# Mutating a nanobody against Cognatishimia acylphosphatase

The target is acylphosphatase from Cognatishimia.

Target sequence: MSLSVEARVTGRVQGVAYRNWTRSRARALGLTGWVRNDVSGAVIAHLEGDKKTVHQMVEELWSGPGAASVRDVQHRAISQDHTSTHFEIID

Starting nanobody, numbered sequentially rather than by an antibody scheme: QVQLQESGGGLVQAGGSLRLSCTTSGFTSNNRAMSWFRQAPGEEREFVGAILWRVGYTDYADSVEGRFTISRDNAKNTFYLQMNSLKTEDTAVYYCARNDQPATGIIRPRDGLVWGQGTQVTVSS

Structure prediction before any mutation:
């Protein structure tokens, strides 16, 4: 069963290799989508794939790489666009 | 060191309900999934259900879905298994478990689990 979510990660999450970590984990889990820094200081991710795996990735976003300090992760289901075949850092 | 303690087991008639508790200590920030397993005599441990601690996503074995519910109380470092509409085939020792490795977010972990000591549930006809 497939699911697409948008996640918004707040805290000390930019400049700490969060996007690189996110791409690496998402690729290891077989997810597609993207991750980017937002001007607000948040990290935004779009995650698409198997429903259980997407929820696992959102759970992992609460930890991130060792240098990150995550304050909150908000997520919501979004429409699948099916145009992504990989997981990339964008901006 | 992580320690897990189950409680709430006992004898109950078929069709009845029972609520198990699992209290954790020594929690690390890497613990992301908490699960229940059960083992009847002479059988292997069987997955019952799990919850992702932060996200709150739950997953259940087909044999218990619709009858069992997992929930958590973060303030008490406790998670629960509410068992309704119990059947004699639910008789087993119930174990709570969690992953002791840096968490991967796997909802149905089979390896690398830390186990509680178990609590007996007996469902009589």
């Amino acid at each position: 069963m497939s699911l697409s979510v948008e996640a918004r990660v707040t805290g000390r999450v930019q400049g700490v290799a969060y996007r690189n970590w996110t791409r690496s984990r998402a690729r290891a889990l077989g997810l597609t989508g993207w991750v980017r820094n937002d001007v607000s200081g948040a990290v935004i991710a779009h995650l698409e794939g198997d429903k259980k795996t997407v929820h696992q990735m959102v759970e992992e976003l609460w930890s991130g790489p060792g240098a990150a300090s995550v304050r909150d992760v908000q997520h919501r289901a979004i429409s699948q666009d099916h145009t992504s075949t990989h997981f990339e850092i964008i901006d | 060191q992580v320690q897990l303690q189950e409680s709430g087991g006992g004898l109950v008639q078929a069709g009845g309900s029972l609520r198990l508790s699992c209290t954790t200590s020594g929690f690390t920030s890497n613990n992301r999934a908490m699960s229940w397993f059960r083992q009847a005599p002479g059988e292997e441990r069987e997955f019952v259900g799990a919850i992702l601690w932060r996200v709150g996503y739950t997953d259940y074995a087909d044999s218990v879905e619709g009858r069992f519910t997992i929930s958590r109380d973060n303030a008490k470092n406790t998670f629960y298994l509410q068992m309704n509409s119990l059947k004699t085939e639910d008789t087993a020792v119930y174990y709570c478990a969690r992953n002791d490795q840096p968490a991967t977010g796997i909802i149905r972990p089979r390896d690398g689990l830390v186990w509680g000591q178990g609590t007996q549930v007996t469902v009589s006809s």

Every structure and outcome here comes from computational prediction, not from measurement in an assay.

## Trial 1: p.Ile106Ser

The starting nanobody is the first template, the best design so far against which a mutation is judged. Its Ile106, in the CDR3 loop, only grazes the target's Gln56. Changing it to serine is predicted to impair binding, so the template stays. The variant has no reliable pose. So faint a contact explains little, though a bulky side chain here may help support the loop.

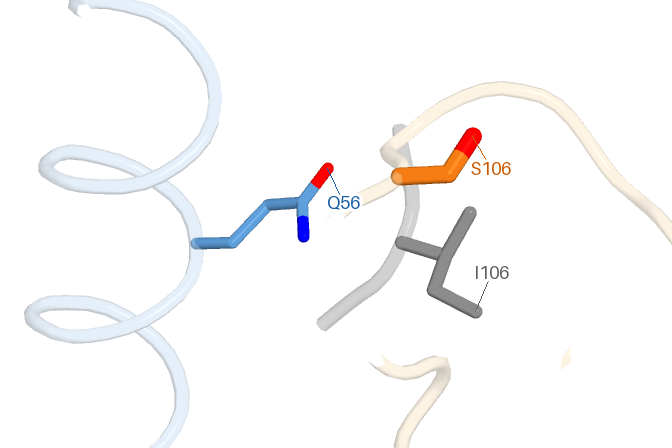
Close-up of p.Ile106Ser laid onto the template's pose, with the old side chain gray, the new one orange and target Gln56 blue. The close-ups each come from a single predicted structure, whose polar contacts are dashed; the text follows the consensus of the predictions, so the two can differ.

## Trial 2: p.Ile107Leu

The neighboring CDR3 residue, Ile107, rests against the target's Lys52. Leucine in its place is expected to enhance affinity, and this variant becomes the template. Leu107 meets the same lysine, so the contacts do not explain the gain. Moving the side-chain branch one carbon outward may give a better fit against the lysine's hydrocarbon stem.

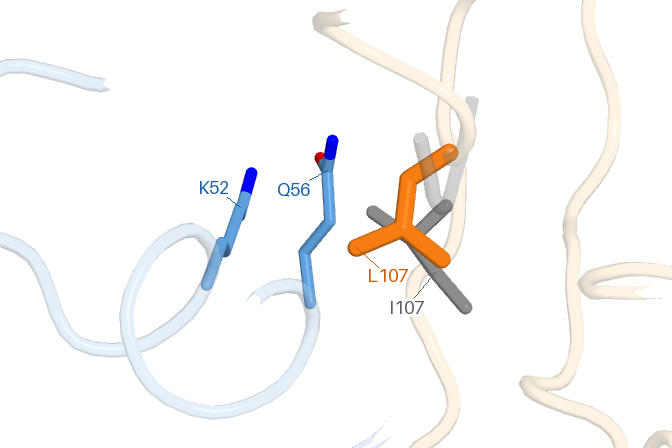
The p.Ile107Leu site with target Lys52 and Gln56.

## Trial 3: p.Arg32Thr

Arg32 in CDR1 lies against the target's Glu59 and Glu60 and hydrogen-bonds to its Ser63. Threonine here is predicted to destabilize the complex greatly and is not kept. The variant cannot be placed with confidence. A short, neutral side chain probably neither reaches the serine nor complements the two acidic residues.

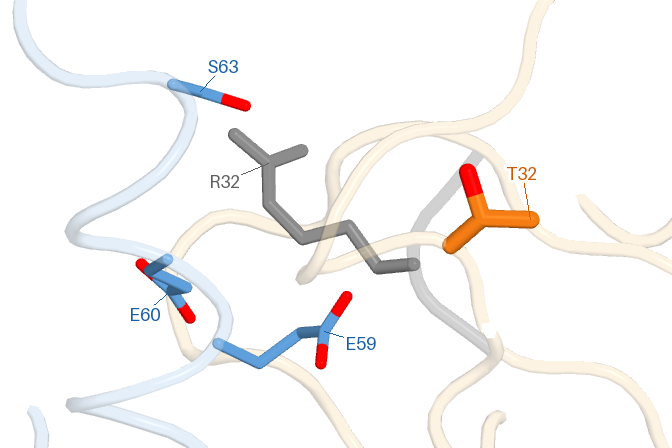
The p.Arg32Thr variant on the template's pose, with target Glu59, Glu60 and Ser63.

## Trial 4: p.Trp53Asn

Despite its size, Trp53 in CDR2 hardly meets the target, just brushing Glu59. The mutation to asparagine is predicted to improve binding, and it joins Leu107 in the template. Residue 53 now makes a backbone hydrogen bond to Glu59, while the binder's Arg32 stops leaning on target Glu60. Removing a large, little-used ring may let the nearby loops settle better around Glu59.

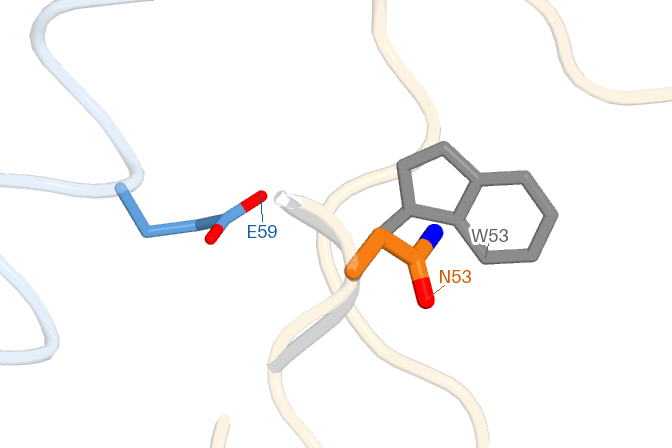
The p.Trp53Asn site with target Glu59.

## Trial 5: p.Leu52Trp

Leu52 in CDR2 sits against the target's His55 and Glu59, one helical turn apart. A tryptophan is expected to reduce affinity sharply, and leucine stays. No dependable pose emerges. The likely problem is size, since a rigid double ring needs more room against the helix than leucine does.

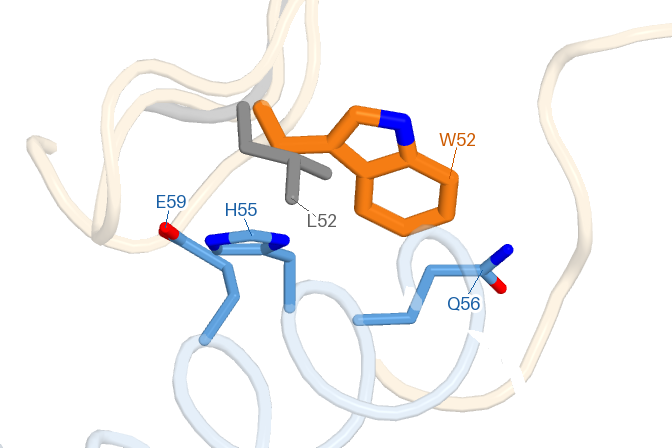
The p.Leu52Trp variant on the template's pose, with target His55, Gln56 and Glu59.

## Trial 6: p.Tyr57Leu

Tyr57 in CDR2 spreads across the target's Lys51, Lys52 and His55. Replacing it with leucine is predicted to impair binding severely, leaving the template unchanged. The variant's position on the target is uncertain. Hydrophobicity alone seems insufficient: a flat aromatic ring can lie along lysine stems and a histidine in a way that a branched aliphatic group cannot.

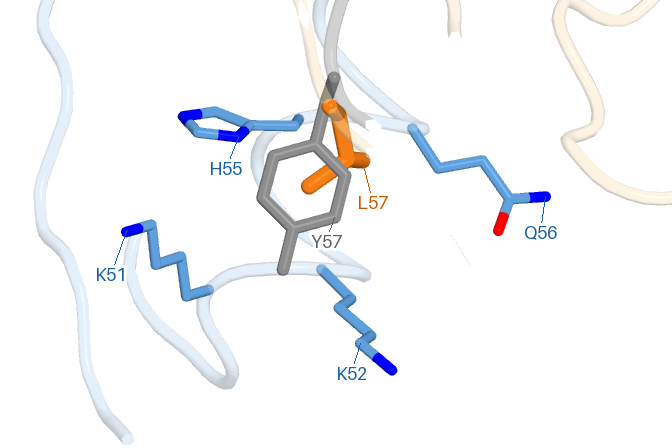
The p.Tyr57Leu site with target Lys51, Lys52, His55 and Gln56.

## Trial 7: p.Arg32Ala

In the current template, Arg32 presses against the target's Glu59, forms a salt bridge with it and hydrogen-bonds to Ser63. Trimming it to alanine is expected to reduce affinity greatly, so arginine remains. The prediction yields no trustworthy pose. A methyl group can supply neither the charge nor the hydrogen bond, which probably accounts for the loss.

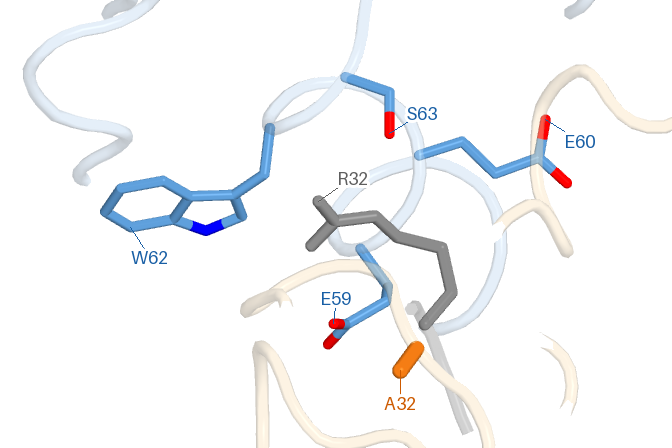
The p.Arg32Ala variant on the template's pose, with target Glu59, Glu60, Trp62 and Ser63.

## Trial 8: p.Ile106Tyr

The binder's Ile106 now rests on target Gln56 and makes a backbone hydrogen bond to it. With tyrosine, predicted binding is essentially unchanged, and the template keeps isoleucine. Tyr106 lies against both Gln56 and Glu60 but lacks that hydrogen bond. Meanwhile, Gln56 gains packing from the binder's Leu52 and a backbone hydrogen bond with its Leu107. The changes appear to balance, a reminder that added contacts need not make a better design.

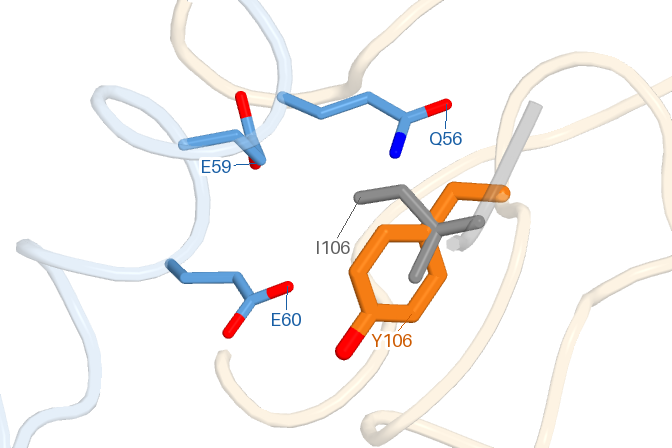
The p.Ile106Tyr site with target Gln56, Glu59 and Glu60.

## Trial 9: p.Arg32Ile

Isoleucine replaces the CDR1 arginine that pairs with target Glu59 and bonds to Ser63. The mutation is predicted to destabilize the complex severely and is dropped. No clear binding arrangement is found. Hydrophobic bulk seems a poor substitute for a charged group beside these polar partners.

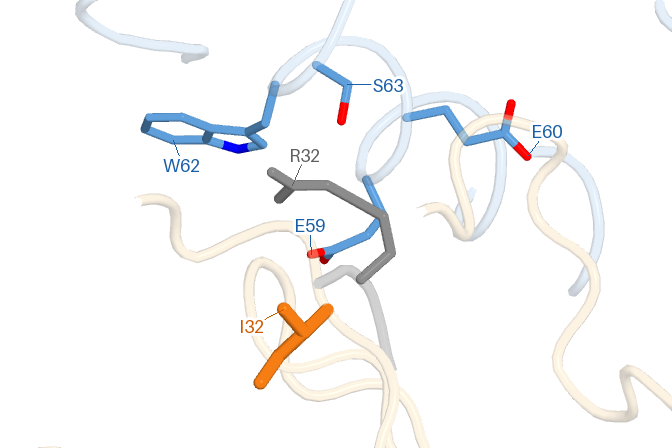
The p.Arg32Ile variant on the template's pose, with target Glu59, Glu60, Trp62 and Ser63.

## Trial 10: p.Ile106Pro

Proline takes the place of Ile106, which holds target Gln56 through packing and a backbone hydrogen bond. This is predicted to impair binding greatly, and isoleucine stays. Pro106 only skims Gln56, and the binder's Arg32 loses its packing against target Glu59. Proline has no amide hydrogen and restricts backbone angles, so it may both break the bond and distort CDR3 enough to disturb other contacts.

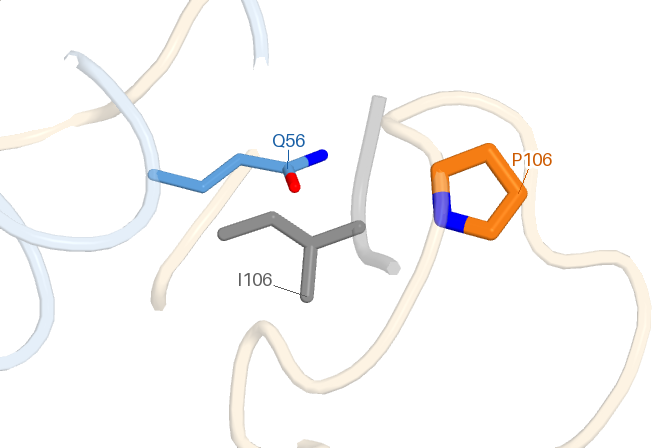
The p.Ile106Pro site with target Gln56, the old binder laid onto the new pose.

## Trial 11: p.Tyr57Asn

Here asparagine replaces the CDR2 tyrosine that covers the target's Lys51, Lys52 and His55. The change is expected to reduce affinity steeply and is discarded. The variant lacks a convincing pose. A small polar group does not stand in for tyrosine any more than leucine does, again suggesting that the ring's broad surface matters.

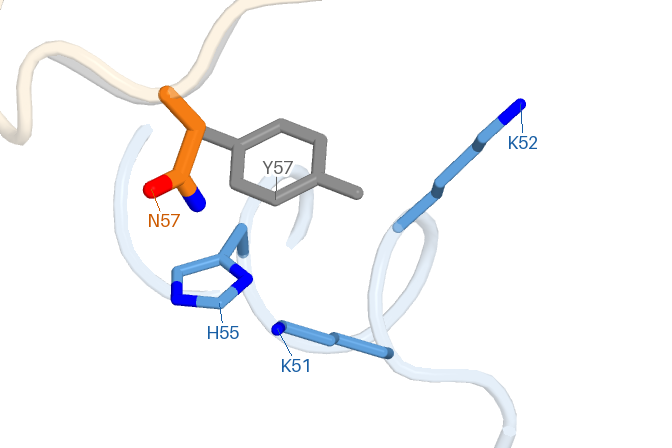
The p.Tyr57Asn variant on the template's pose, with target Lys51, Lys52 and His55.

## Trial 12: p.Leu107Thr

The template's Leu107 now nestles against the target's Lys52 and Gln56. Substituting threonine is predicted to destabilize the complex markedly, so leucine is retained. Thr107 makes no consistent contact with the target. It branches near the backbone, as isoleucine does, but is shorter and more polar, and it probably cannot reach the helix.

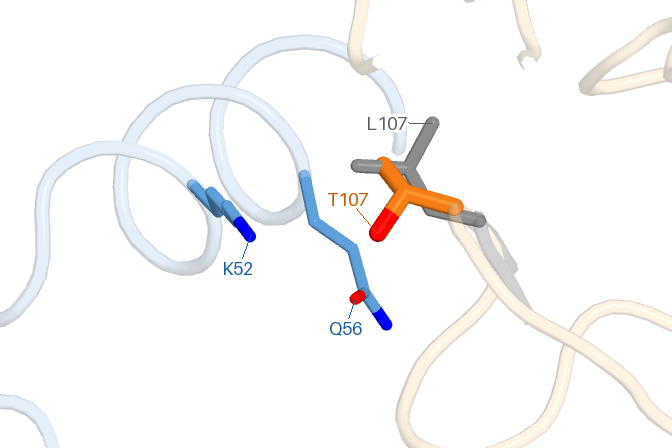
The p.Leu107Thr site with target Lys52 and Gln56.

## Trial 13: p.Leu52Arg

The binder's Leu52, seated against target His55 and Glu59, becomes arginine. The mutation is predicted to impair binding severely and is not carried forward. Its pose is unresolved. Although a glutamate is nearby, a long charged chain may not fit where leucine does. Together with the tryptophan result, this suggests a snug site suited to a moderate hydrophobic group.

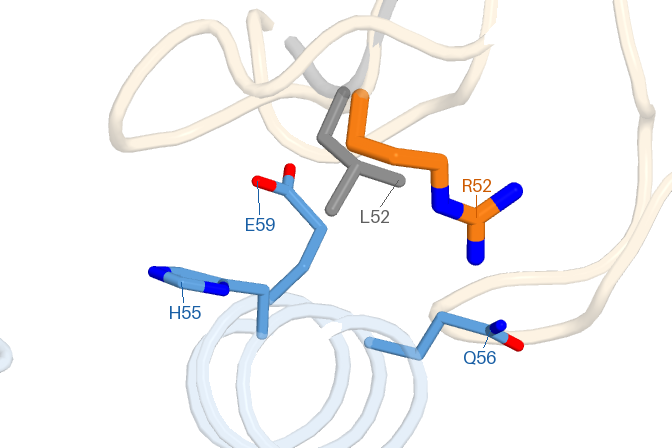
The p.Leu52Arg variant on the template's pose, with target His55, Gln56 and Glu59.

## Trial 14: p.Arg54Glu

Arg54 in CDR2 lies along the target's Glu59 and Trp62 and makes a backbone hydrogen bond to Glu59. Reversing its charge with glutamate is expected to reduce affinity drastically, and the template stands. The nanobody can no longer be positioned reliably. Glutamate probably repels Glu59 while giving up arginine's long contact with the tryptophan ring.

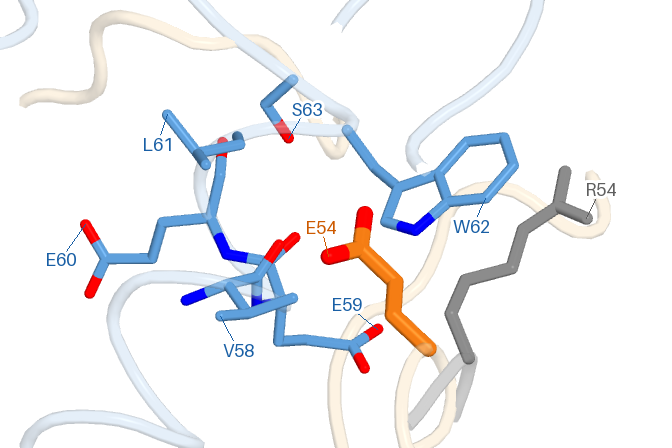
The p.Arg54Glu variant on the template's pose, with target residues Val58 through Ser63.

## Trial 15: p.Arg32Tyr

Tyrosine replaces Arg32, the binder's link to target Glu59 and Ser63. It is predicted to destabilize the complex greatly, so arginine stays. There is no well-defined pose to inspect. Tyrosine is large and can donate a hydrogen bond, yet it fares like threonine, alanine and isoleucine. The site appears to need positive charge on a long, flexible chain.

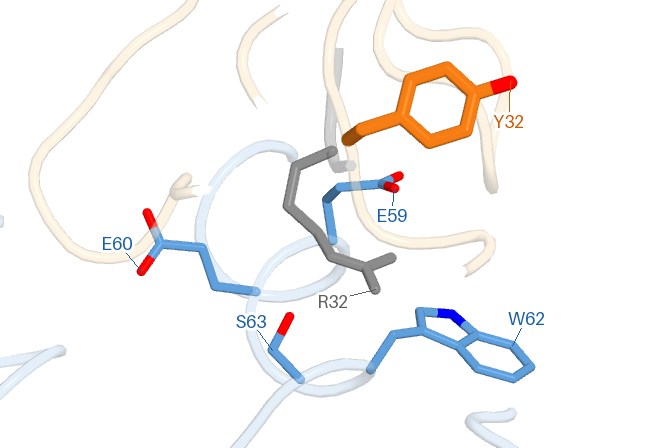
The p.Arg32Tyr variant on the template's pose, with target Glu59, Glu60, Trp62 and Ser63.

## Trial 16: p.Gly105Asp

Gly105 in CDR3 makes only glancing contact with target Gln56. Aspartate here is predicted to stabilize the complex, and it enters the template alongside Asn53 and Leu107. Asp105 itself scarcely meets Gln56, but the binder's Ala103 gains a backbone hydrogen bond to target Arg25. The benefit may be indirect, with the loss of a flexible glycine favoring a loop shape that presents this backbone to the target.

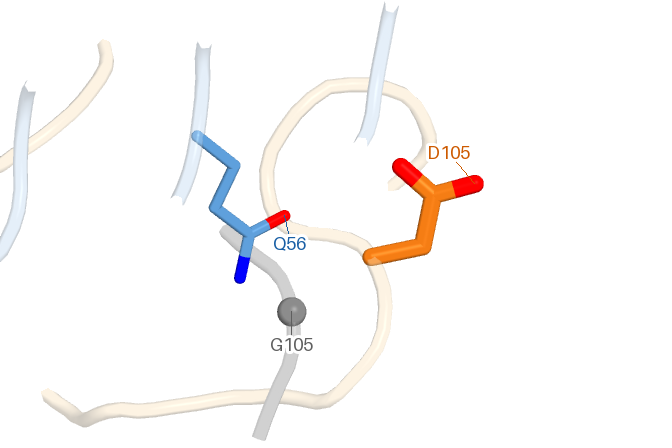
The p.Gly105Asp site with target Gln56.

## Trial 17: p.Tyr57Trp

The binder's Tyr57, still spanning target Lys51, Lys52 and His55, becomes tryptophan. This is expected to reduce affinity, though less drastically than leucine or asparagine, and tyrosine is kept. Trp57 holds Lys52 and His55 but loses Lys51, while the binder's Thr104 gains a backbone hydrogen bond to target Gln56. Another aromatic ring seems to preserve part of the fit, with tyrosine's shape the better match.

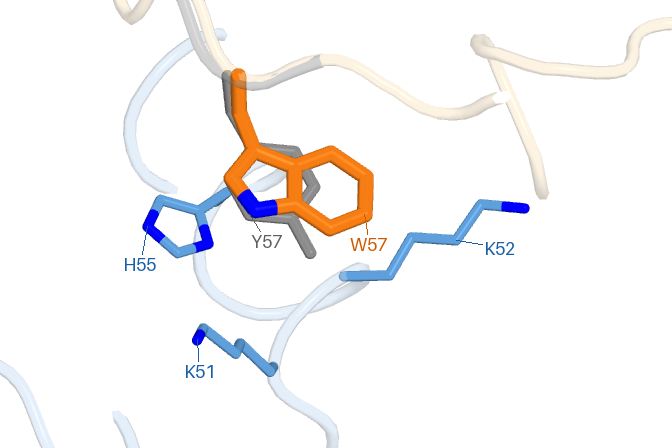
The p.Tyr57Trp site with target Lys51, Lys52 and His55.

## Trial 18: p.Asn53Trp

In this template, Asn53 only brushes target Glu59. Restoring the starting tryptophan is predicted to impair binding, so asparagine remains. Trp53 is equally peripheral, but the binder's Arg32 shifts onto target Glu60 and loses its packing and salt bridge with Glu59. Read with trial 4, this suggests that position 53 acts mainly by influencing where Arg32 sits.

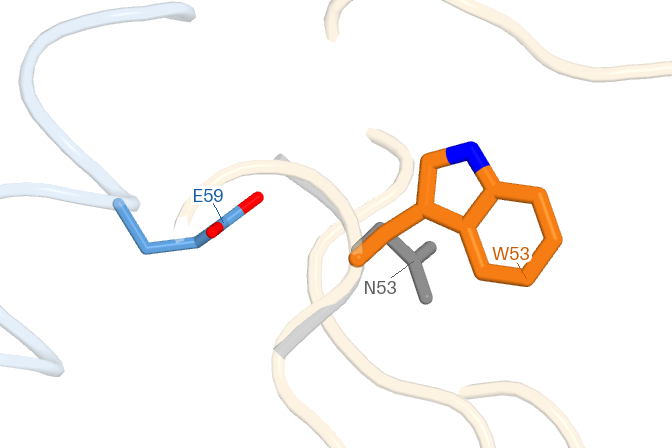
The p.Asn53Trp site with target Glu59.

## Trial 19: p.Arg54Gly

Glycine removes the side chain that the binder's Arg54 lays against target Glu59 and Trp62. The mutation is expected to reduce affinity greatly and is not adopted. The backbone hydrogen bond to Glu59 survives, but the packing disappears. Elsewhere in the binder, Arg32 gains contact with target Trp62, Thr104 gains backbone hydrogen bonds to target Arg25 and Gln56, and Ala103 loses its bond to Gln56. These adjustments apparently cannot make up for the missing side chain.

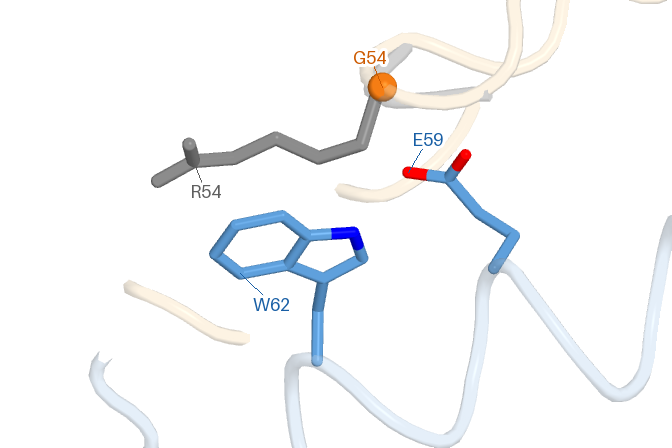
The p.Arg54Gly site with target Glu59 and Trp62.

## The resulting design

The best design carries p.Trp53Asn, p.Gly105Asp and p.Ile107Leu. Together they are predicted to improve binding greatly over the starting nanobody, and the interface is modelled with confidence.

Final sequence: QVQLQESGGGLVQAGGSLRLSCTTSGFTSNNRAMSWFRQAPGEEREFVGAILNRVGYTDYADSVEGRFTISRDNAKNTFYLQMNSLKTEDTAVYYCARNDQPATDILRPRDGLVWGQGTQVTVSS

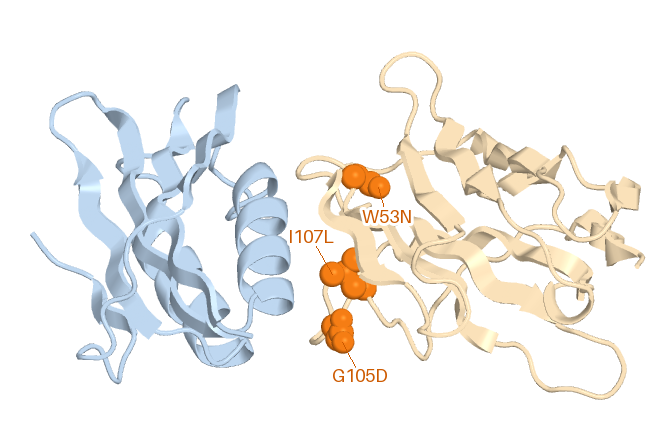
The whole final complex, with the target pale blue, the binder pale orange and the side chains that differ from the start as orange spheres.

## What this target wants from a binder

The predictions favor a binder that covers the target's helical surface from Lys51 to Ser63, with Glu59 at the center. Two binder arginines flank that glutamate: Arg32 forms a salt bridge with it and reaches target Ser63, while Arg54 extends over target Trp62.

Along the same surface, the predictions favor a medium hydrophobic side chain at binder position 52, tyrosine at 57 and leucine at 107. The binder's Val55 also contacts target His55, Val58 and Glu59, and its Asp59 pairs with target Lys52, although no trial tests either.

The supporting positions matter too. Asparagine is preferred to tryptophan at 53, and aspartate to glycine at 105, probably because they help arrange Arg32 and the CDR3 backbone, respectively. Position 106, beside target Gln56, accepts isoleucine or tyrosine.

The predictions argue against neutral residues at 32, glutamate or glycine at 54, oversized or long charged groups at 52, non-aromatic residues at 57, small polar residues at 106 or 107, and proline at 106.